# A nanobody against the BRCT domain of a DNA ligase

A protein surface rich in lysines and loops poses an awkward chemical problem. Its charges and exposed backbone are already well served by water, so a binder must repay the cost of displacing that water. The target here, the BRCT domain of DNA ligase from Caldicellulosiruptor saccharolyticus, offered such a site, with loops running beside strands and a helix.

Target sequence: AKSDILKGYTFVLTGALSKYSRSQAKEILESLGARVSESVSKKTTAVIVGEDPGSKLTKAQELNVKILYEQDFERLISAKSHEEVEKILM

Starting nanobody (VHH): QVQLVESGGGMVQPGGSLRLSCAASGFKFFTFFMSWVRRAPGKGPEWVSDIMIRLNRTWYADSVKGRFTISRDNAKNTLYLQMNSLKPEDTALYYCARSEGADDDITDHWGQGTQVTVSS

A model of the two together, with the target as the first chain:
């Protein structure tokens, strides 16, 4: 069943995470209520960066979009309150 | 039903300040993006500022950066625009607007607007 702890947030995945395939990471985020987009915009909540990221990392840097790494992703999907999520994403 | 009601407009001399308010009702405020948009006489809409309510992330048009500040009070479901160092070119009808998500710029509701007039 879906949770709503990540409702209202939009993430972009780039590069390869060590513990999750791209599709697994996407499914986890969506199961928590998030949107996962294929392109970075100014209003993207964060780009989640794994190994060998491509142009999406460059775009995130150009647009001053929040960048998260795999440790941050794991904290995000394990968060138990909206406050925990907000602290990670600020 | 969704309502957005702007207030706080008025007449002010160049260099002055005004604070606009947008009272929101009929929806859960904190999950939305909110905007200020203005229309000068005889011109189309000009985007002024956006805020992502939940994370308090803000964006500004170049023409207002450093002079205008968007903010919100989640307890009161109210959006604000603090306008400092006002110029005659800021004269316009100011609207607040709502949208749902980062990838969707479609505004789904508008207020009636509040007039700001900056004249010497």
């Amino acid at each position: 069943a879906k949770s709503d702890i990540l409702k209202g947030y939009t993430f972009v995945l780039t590069g390869a995470l060590s513990k999750y395939s791209r599709s697994q990471a996407k499914e986890i985020l969506e199961s928590l209520g998030a949107r996962v987009s294929e392109s970075v915009s100014k209003k993207t909540t964060a780009v989640i960066v794994g190994e060998d990221p491509g142009s999406k990392l460059t775009k995130a840097q150009e647009l001053n979009v929040k960048i998260l790494y795999e440790q941050d992703f794991e904290r995000l999907i394990s968060a138990k309150s909206h406050e925990e999520v907000e602290k990670i994403l600020m | 039903q969704v309502q957005l009601v702007e207030s706080g407009g008025g007449m002010v001399q160049p260099g002055g300040s005004l604070r606009l308010s947008c009272a929101a009702s009929g929806f859960k405020f904190f999950t939305f993006f909110m905007s200020w948009v203005r229309r000068a006489p005889g011109k189309g809409p000009e985007w002024v500022s956006d805020i992502m309510i939940r994370l308090n992330r803000t964006w500004y048009a170049d023409s207002v950066k450093g002079r205008f500040t968007i903010s919100r009070d989640n307890a009161k479901n109210t959006l604000y625009l603090q306008m400092n160092s006002l110029k005659p070119e800021d004269t316009a009808l100011y609207y607040c607007a709502r949208s749902e998500g980062a990838d969707d710029d479609i505004t789904d509701h508008w207020g009636q607007g509040t007039q700001v007039t900056v004249s010497s």

No experiment stands behind the structures or binding outcomes; all are computed predictions. Each mutant was made from the best design so far, called the template, and compared with it. Mutations were always on the binder, and numbering is sequential along each chain, following no antibody scheme.

## CDR1 and the target's loop lysines

The first mutation, T31→Y, replaced a CDR1 threonine that had no lasting contact with the target. Put simply, it was predicted to make the binder stick more tightly, and the mutant became the template. The tyrosine lay against target K7, while binder R54 gained a hydrogen bond to the backbone of target I5. The ring probably bridged a gap that threonine was too short to cross.

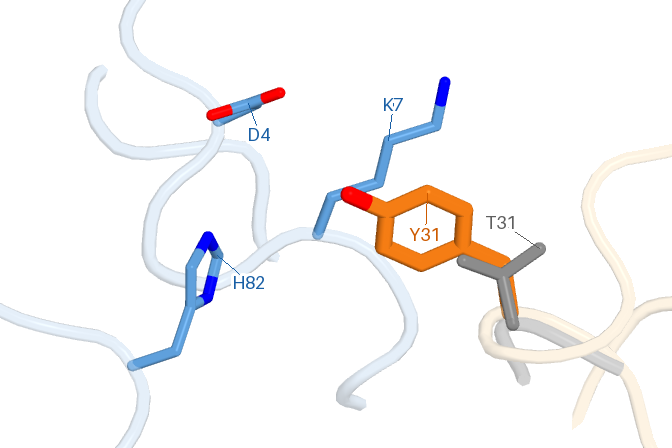
T31→Y is shown with the old side chain in gray, the new one in orange and target D4, K7 and H82 in blue. Throughout, dashed lines are the polar contacts of just the one model drawn; the text follows the consensus of the predictions, so the two can differ.

F33→I exchanged a CDR1 ring that rested on target K43 for a smaller, branched side chain. Modelled against the target, this mutant showed a gain in affinity and was carried forward. Isoleucine kept the contact, and the backbone of binder A102 gained a hydrogen bond to target T10. Less bulk may have let CDR3 settle closer.

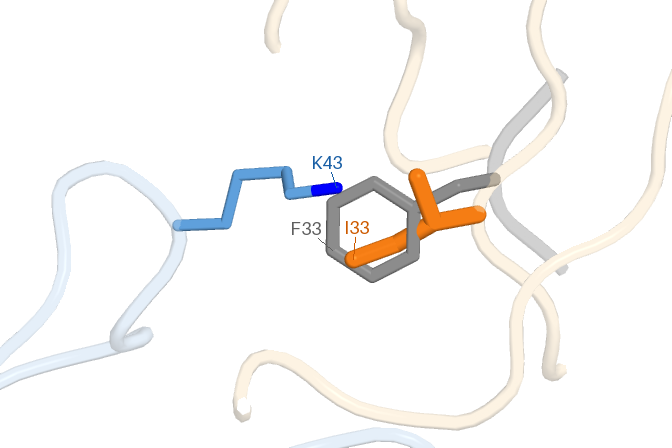
F33→I is shown beside target K43.

## CDR2, from the target's helix to its K43 loop

L55→F altered a CDR2 leucine that nestled among target Y9, on a strand, and target E86 and L89, on a helix. For this mutant the interface was predicted to bind far worse, and leucine stayed. The binder could not be placed reliably, so no new contacts could be read. A rigid ring may have been too large for the space.

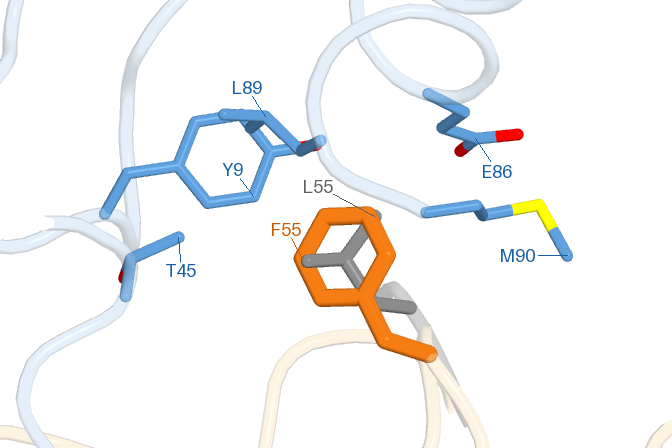
L55→F is shown among target Y9, T45, E86, L89 and M90.

D50→E lengthened the CDR2 acid that lay against target K43 and formed a salt bridge with it. Its computed effect was to reduce binding, and it was dropped. Glutamate preserved both interactions, binder E100 gained a salt bridge to target R35, and the backbone of binder D103 gained a hydrogen bond to target K43. These contacts did not explain the loss.

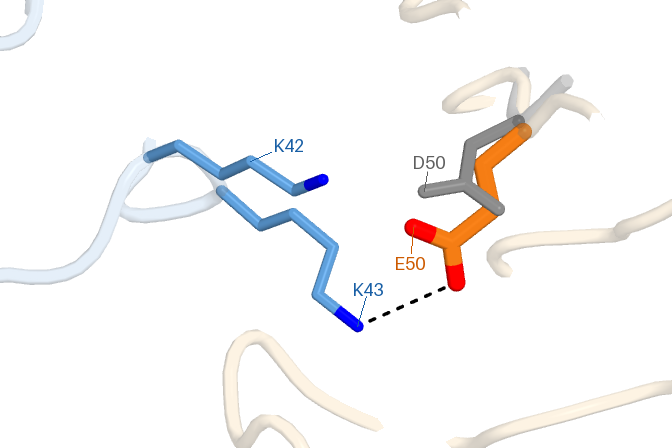
D50→E is shown with target K42 and K43.

## CDR2, CDR3 and the target's strands

M52→L was paired with T107→I. The CDR2 methionine had touched target Y9 and T45, whereas the CDR3 threonine had no steady partner on the target. With both mutations, predicted binding was up, and both entered the template. L52 touched only target Y9, I107 still made no stable contact, and binder Y31 now reached target H82. Leucine may have fitted more compactly, but neither mutation was tested alone, so neither could take the credit.

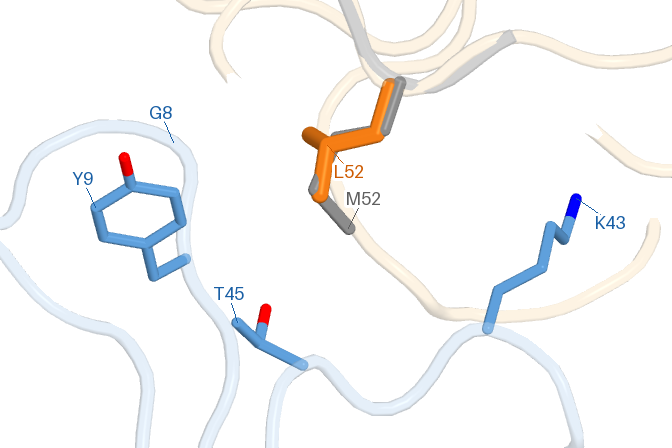
M52→L is shown near target G8, Y9, K43 and T45.

G101→L and A102→R enlarged adjacent CDR3 residues. The glycine had grazed target T10 and R35; the alanine had sat against target T10 and K43, with its backbone hydrogen-bonded to target T10 and S41. With this pair included, the binder was expected to underperform the template, and neither was kept.

L101 only brushed target K7 and R35, and R102 traded alanine's contacts for a hydrogen bond from its backbone to target R35. Binder D104 gained polar links to target R35 and K43, but binder Y31 left target H82 and binder D50 no longer lay snugly against target K43. The added bulk probably shifted the binder's seating.

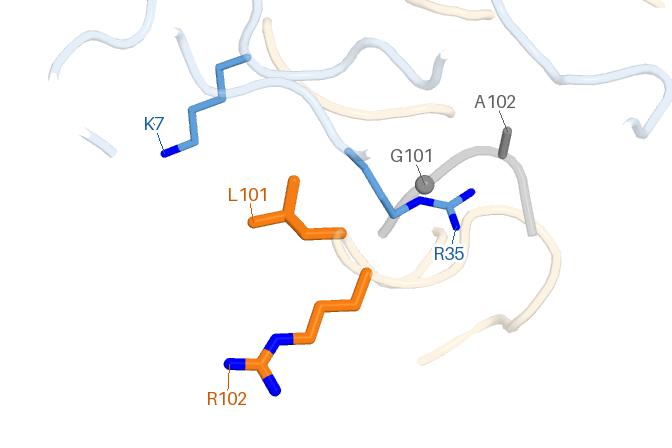
G101→L and A102→R are shown with target K7 and R35, the old binder laid onto the new pose.

## Around target K7, Y9 and the helix

Y31→F and L55→F came together, changing the tyrosine that touched target K7 and H82 and the leucine lodged among target Y9, E86 and L89. In short, the pair was predicted to make the binder hold far less tightly, and the template stood. No trustworthy model of the complex emerged. Because L55→F alone had done the same, the result said little about the tyrosine's hydroxyl.

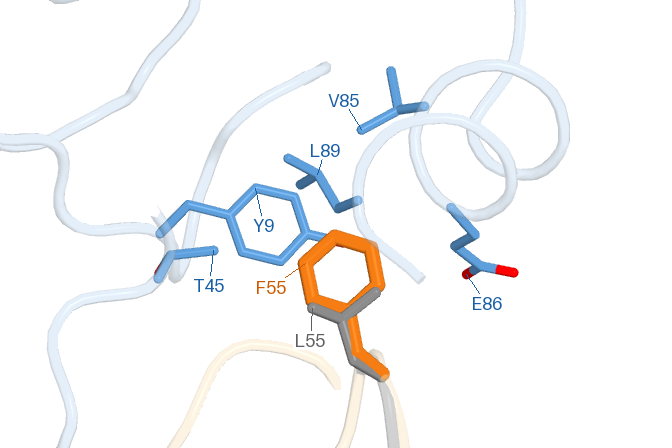
L55→F is shown with target Y9, T45, V85, E86 and L89, the mutant laid onto the earlier design's pose.

R54→L removed a CDR2 arginine that hydrogen-bonded to target Y9 and to the backbone of target I5 and K7, while leaning on target Y9 and H82. Assessed against the target, the mutant showed a large loss in computed affinity and was set aside. Leucine touched target G8 and Y9 without hydrogen bonds, and binder Y31, L52 and W59 also lost contacts. Arginine's hydrogen-bond donors, well suited to exposed loop carbonyls, had probably helped to position the wider interface.

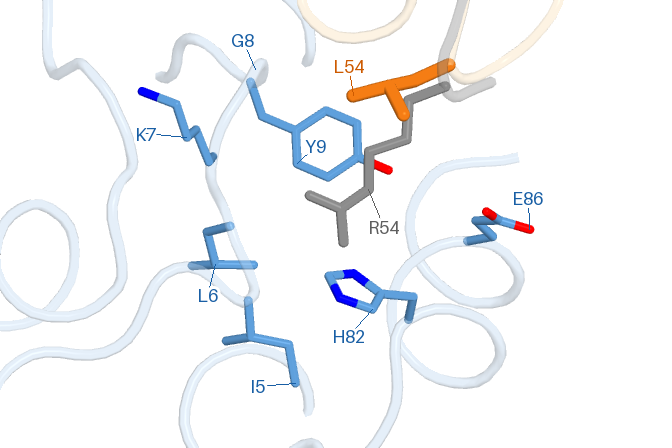
R54→L is shown with target I5 through Y9, H82 and E86.

## The flanks of CDR3 and CDR2

I106→A trimmed a CDR3 residue that made no persistent contact with the target. For this mutant the interface was predicted to bind better, and it became the template. Alanine made no steady contact either, leaving the gain unexplained by the interface. An indirect effect on the shape of CDR3 was one possibility.

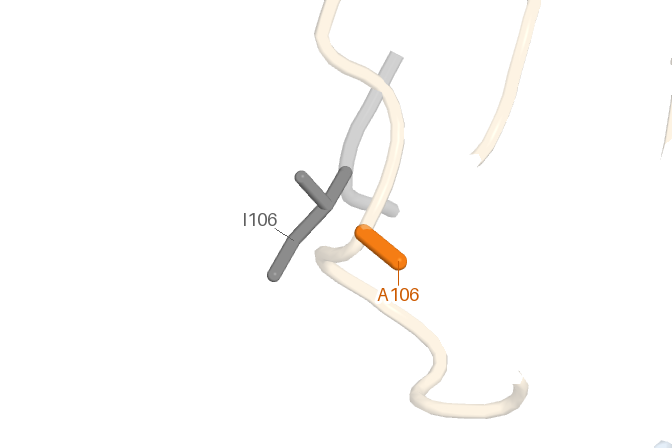
I106→A is shown with no target residue close enough to be drawn.

W59→Y changed a CDR2 tryptophan that lay over target K43 and hydrogen-bonded to the backbone of target K42. Its modelled effect was to weaken binding, so tryptophan remained. Tyrosine kept the K43 contact but lost the hydrogen bond, while binder D50 gained a salt bridge to target K42. The indole NH apparently met the backbone at a geometry that tyrosine's hydroxyl could not reproduce.

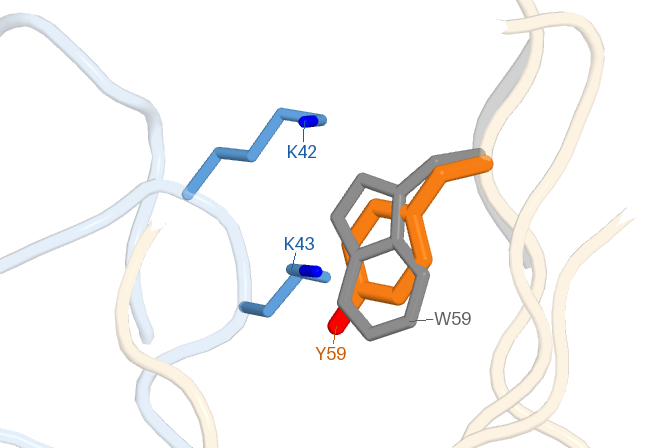
W59→Y is shown beside target K42 and K43.

## CDR1 and CDR2 between the target's N-terminal loop and helix

L55→Q put an amide in place of the leucine that contacted target Y9, E86 and L89. Predicted binding was sharply down against the template, and the mutation was discarded. No dependable pose was found. Since glutamine is close to leucine in size, the likely difficulty was a polar group in a largely nonpolar niche.

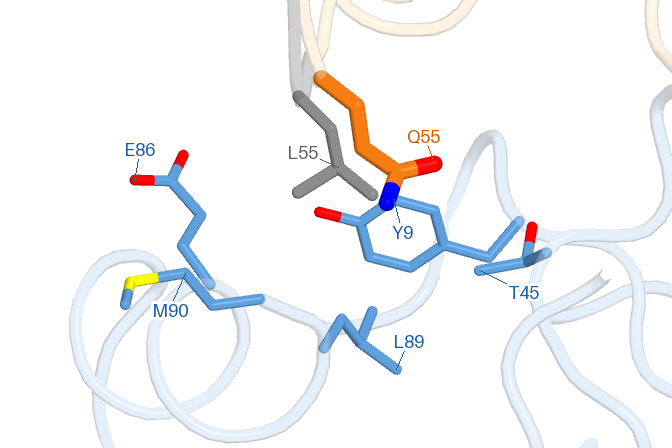
L55→Q is shown among target Y9, T45, E86, L89 and M90.

R54→A cut back the arginine that engaged target I5, K7, Y9 and H82. As long as it carried this mutation, the binder was expected to fall far short of the template, which kept its arginine. Alanine touched only target Y9. The backbone of binder A102 gained a hydrogen bond to target T10, but binder I33 left target K43 and the backbone of binder E100 lost its bond to target R35. As with leucine, the missing hydrogen bonds at position 54 were the probable cause.

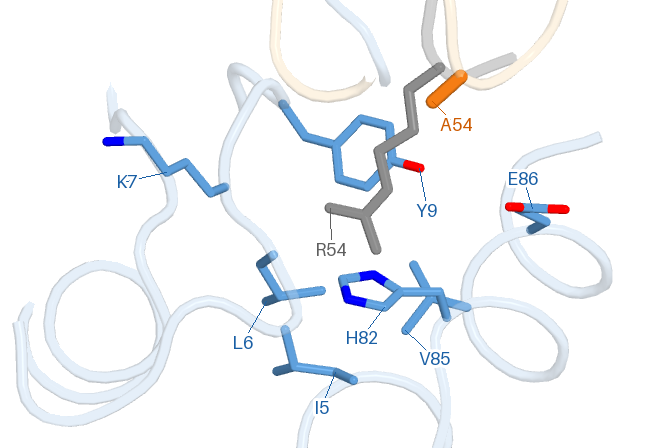
R54→A is shown with target I5, L6, K7, Y9, H82, V85 and E86.

Y31→H replaced the tyrosine that, in this template, hydrogen-bonded to target D4 as well as touching target K7 and H82. Put plainly, it was predicted to loosen the binder's hold, and it was not adopted. Histidine rested against target D4 and K7, without the hydrogen bond or the H82 contact. The smaller ring seemed unable to span the same distance.

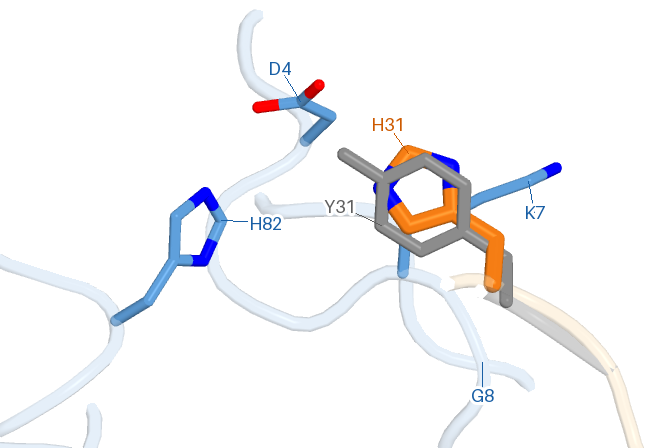
Y31→H is shown near target D4, K7, G8 and H82.

L55→R introduced a positive charge where leucine met target Y9, E86 and L89. Modelled against the target, the mutant suffered a large loss in affinity, and the template was unchanged. Its placement was too uncertain to describe. Arginine might in principle have paired with target E86, but its length and charge were presumably too hard to accommodate.

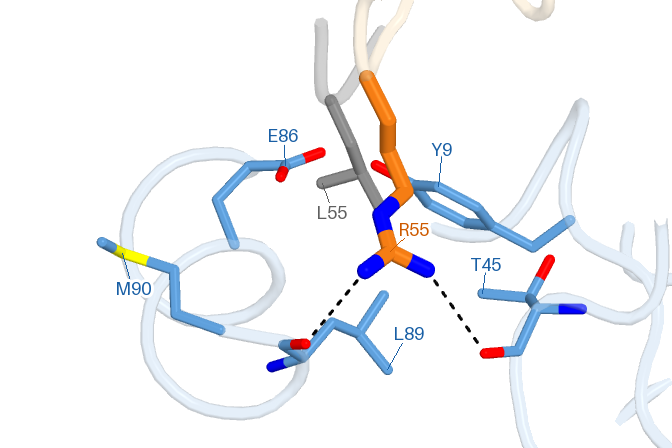
L55→R is shown among target Y9, T45, E86, L89 and M90.

Y31→Q substituted a flexible amide for the ring that spanned target D4, K7 and H82. For this mutant the interface was computed to bind far worse, and tyrosine stayed. Glutamine still hydrogen-bonded to target D4 and touched target K7, but missed target H82. Binder K28 and A102 gained polar contacts, while binder I33, R54 and E100 lost interactions. The bond to target D4 thus seemed insufficient without a broad aromatic surface behind it.

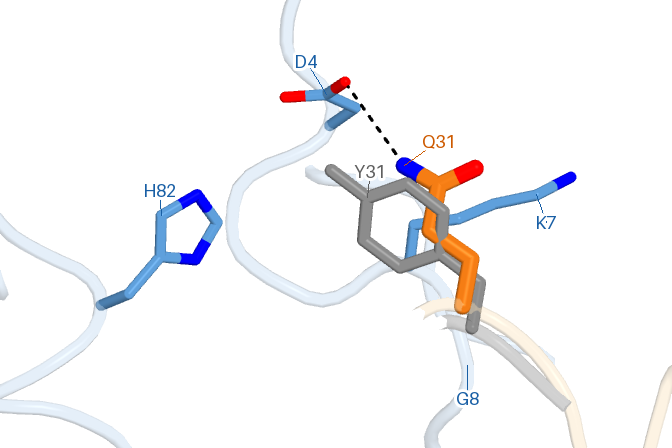
Y31→Q is shown near target D4, K7, G8 and H82.

F30→E placed an acid where a CDR1 phenylalanine only skimmed target H82 and E86. It did essentially nothing to predicted binding and was not carried forward. Glutamate found no steady partner, and binder L52 lost its contact with target Y9. Position 30 was probably too peripheral for this change to matter.

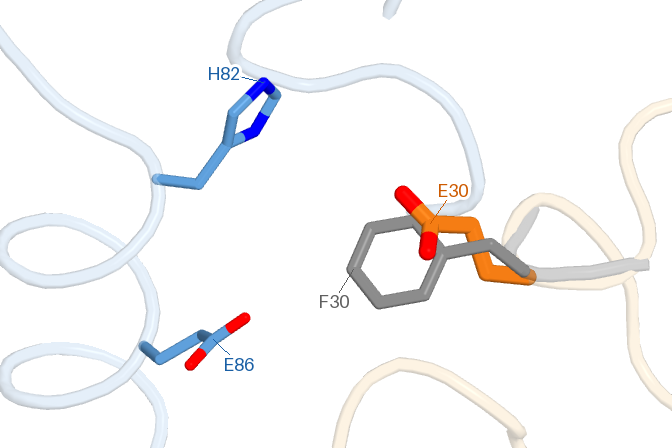
F30→E is shown with target H82 and E86.

## The side chains around target K43

I33→W put a bulky indole in place of the isoleucine that lay along target K43. Computed binding was far down against the template, so isoleucine was retained. Tryptophan still touched that lysine and added a hydrogen bond to the backbone of target G8, but the backbones of binder E100 and A102 lost their bonds to target R35 and S41, respectively. Together with the earlier gain from removing phenylalanine, this suggested that bulk here hindered the approach of CDR3.

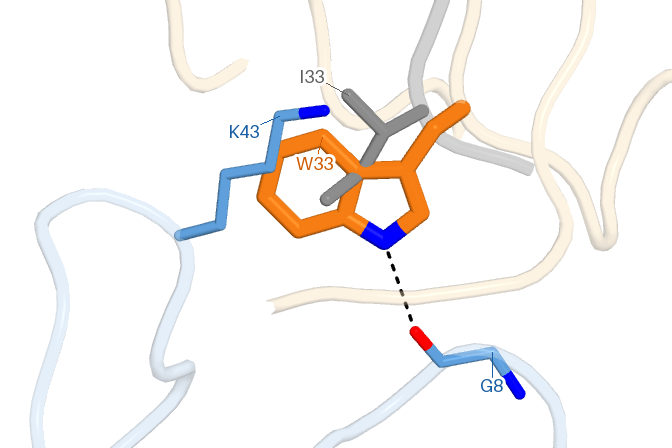
I33→W is shown with target G8 and K43.

D50→E was tried on the updated template, where aspartate still touched target K43 and paired with its charge. With this mutation included, the binder was expected to trail the template by a wide margin, and it was rejected. The salt bridge survived and binder L55 gained a contact with target M90, but binder I33 left target K43 and the backbone of binder E100 lost its bond to target R35. In both templates, the longer acid may have kept the ion pair only by straining the surrounding fit.

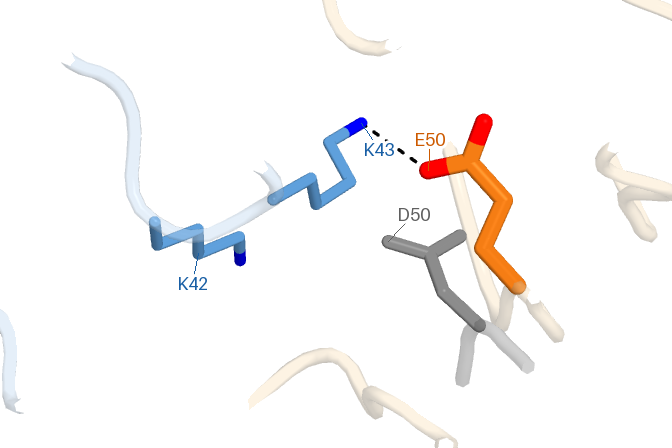
D50→E is shown beside target K42 and K43.

## The interface as a whole

The best design carried T31→Y, F33→I, M52→L, I106→A and T107→I. It was predicted to bind far better than the starting nanobody, and its interface was modelled with confidence.

Final sequence: QVQLVESGGGMVQPGGSLRLSCAASGFKFFYFIMSWVRRAPGKGPEWVSDILIRLNRTWYADSVKGRFTISRDNAKNTLYLQMNSLKPEDTALYYCARSEGADDDAIDHWGQGTQVTVSS

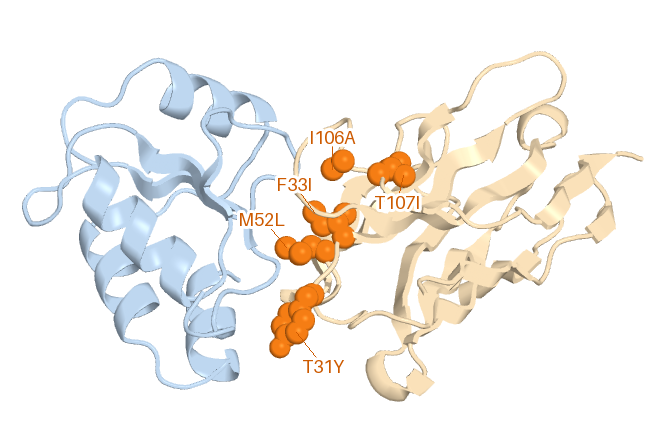
The whole final complex is shown with the target in pale blue, the binder in pale orange and the side chains that differ from the start as orange spheres.

Between the target's N-terminal loop and helix, the predictions favored tyrosine at binder position 31, spanning target D4, K7 and H82; arginine at 54, donating hydrogen bonds to the loop backbone; and leucine at 55, fitted against target Y9 and the helix. Around target K43 they favored a short acid at binder position 50, a compact aliphatic residue at 33 and tryptophan at 59.

Small residues were preferred at binder positions 101 and 102, though tested only as a pair, and alanine was preferred to isoleucine at 106. Binder L52 and I107 were likewise favored only jointly. Binder W47 touched target K42, binder R57 bonded to the backbone of target T45 and L89, and binder E100 paired with target R35, but none of these was varied.

The predictions argued against aromatic, polar or charged replacements at binder position 55, loss of the hydrogen-bond donors at 54, smaller side chains at 31 or 59, and extra bulk at 33 or 50. Above all, they favored side chains whose size and reach matched the site, since the same charge or aromatic character alone did not preserve modelled binding.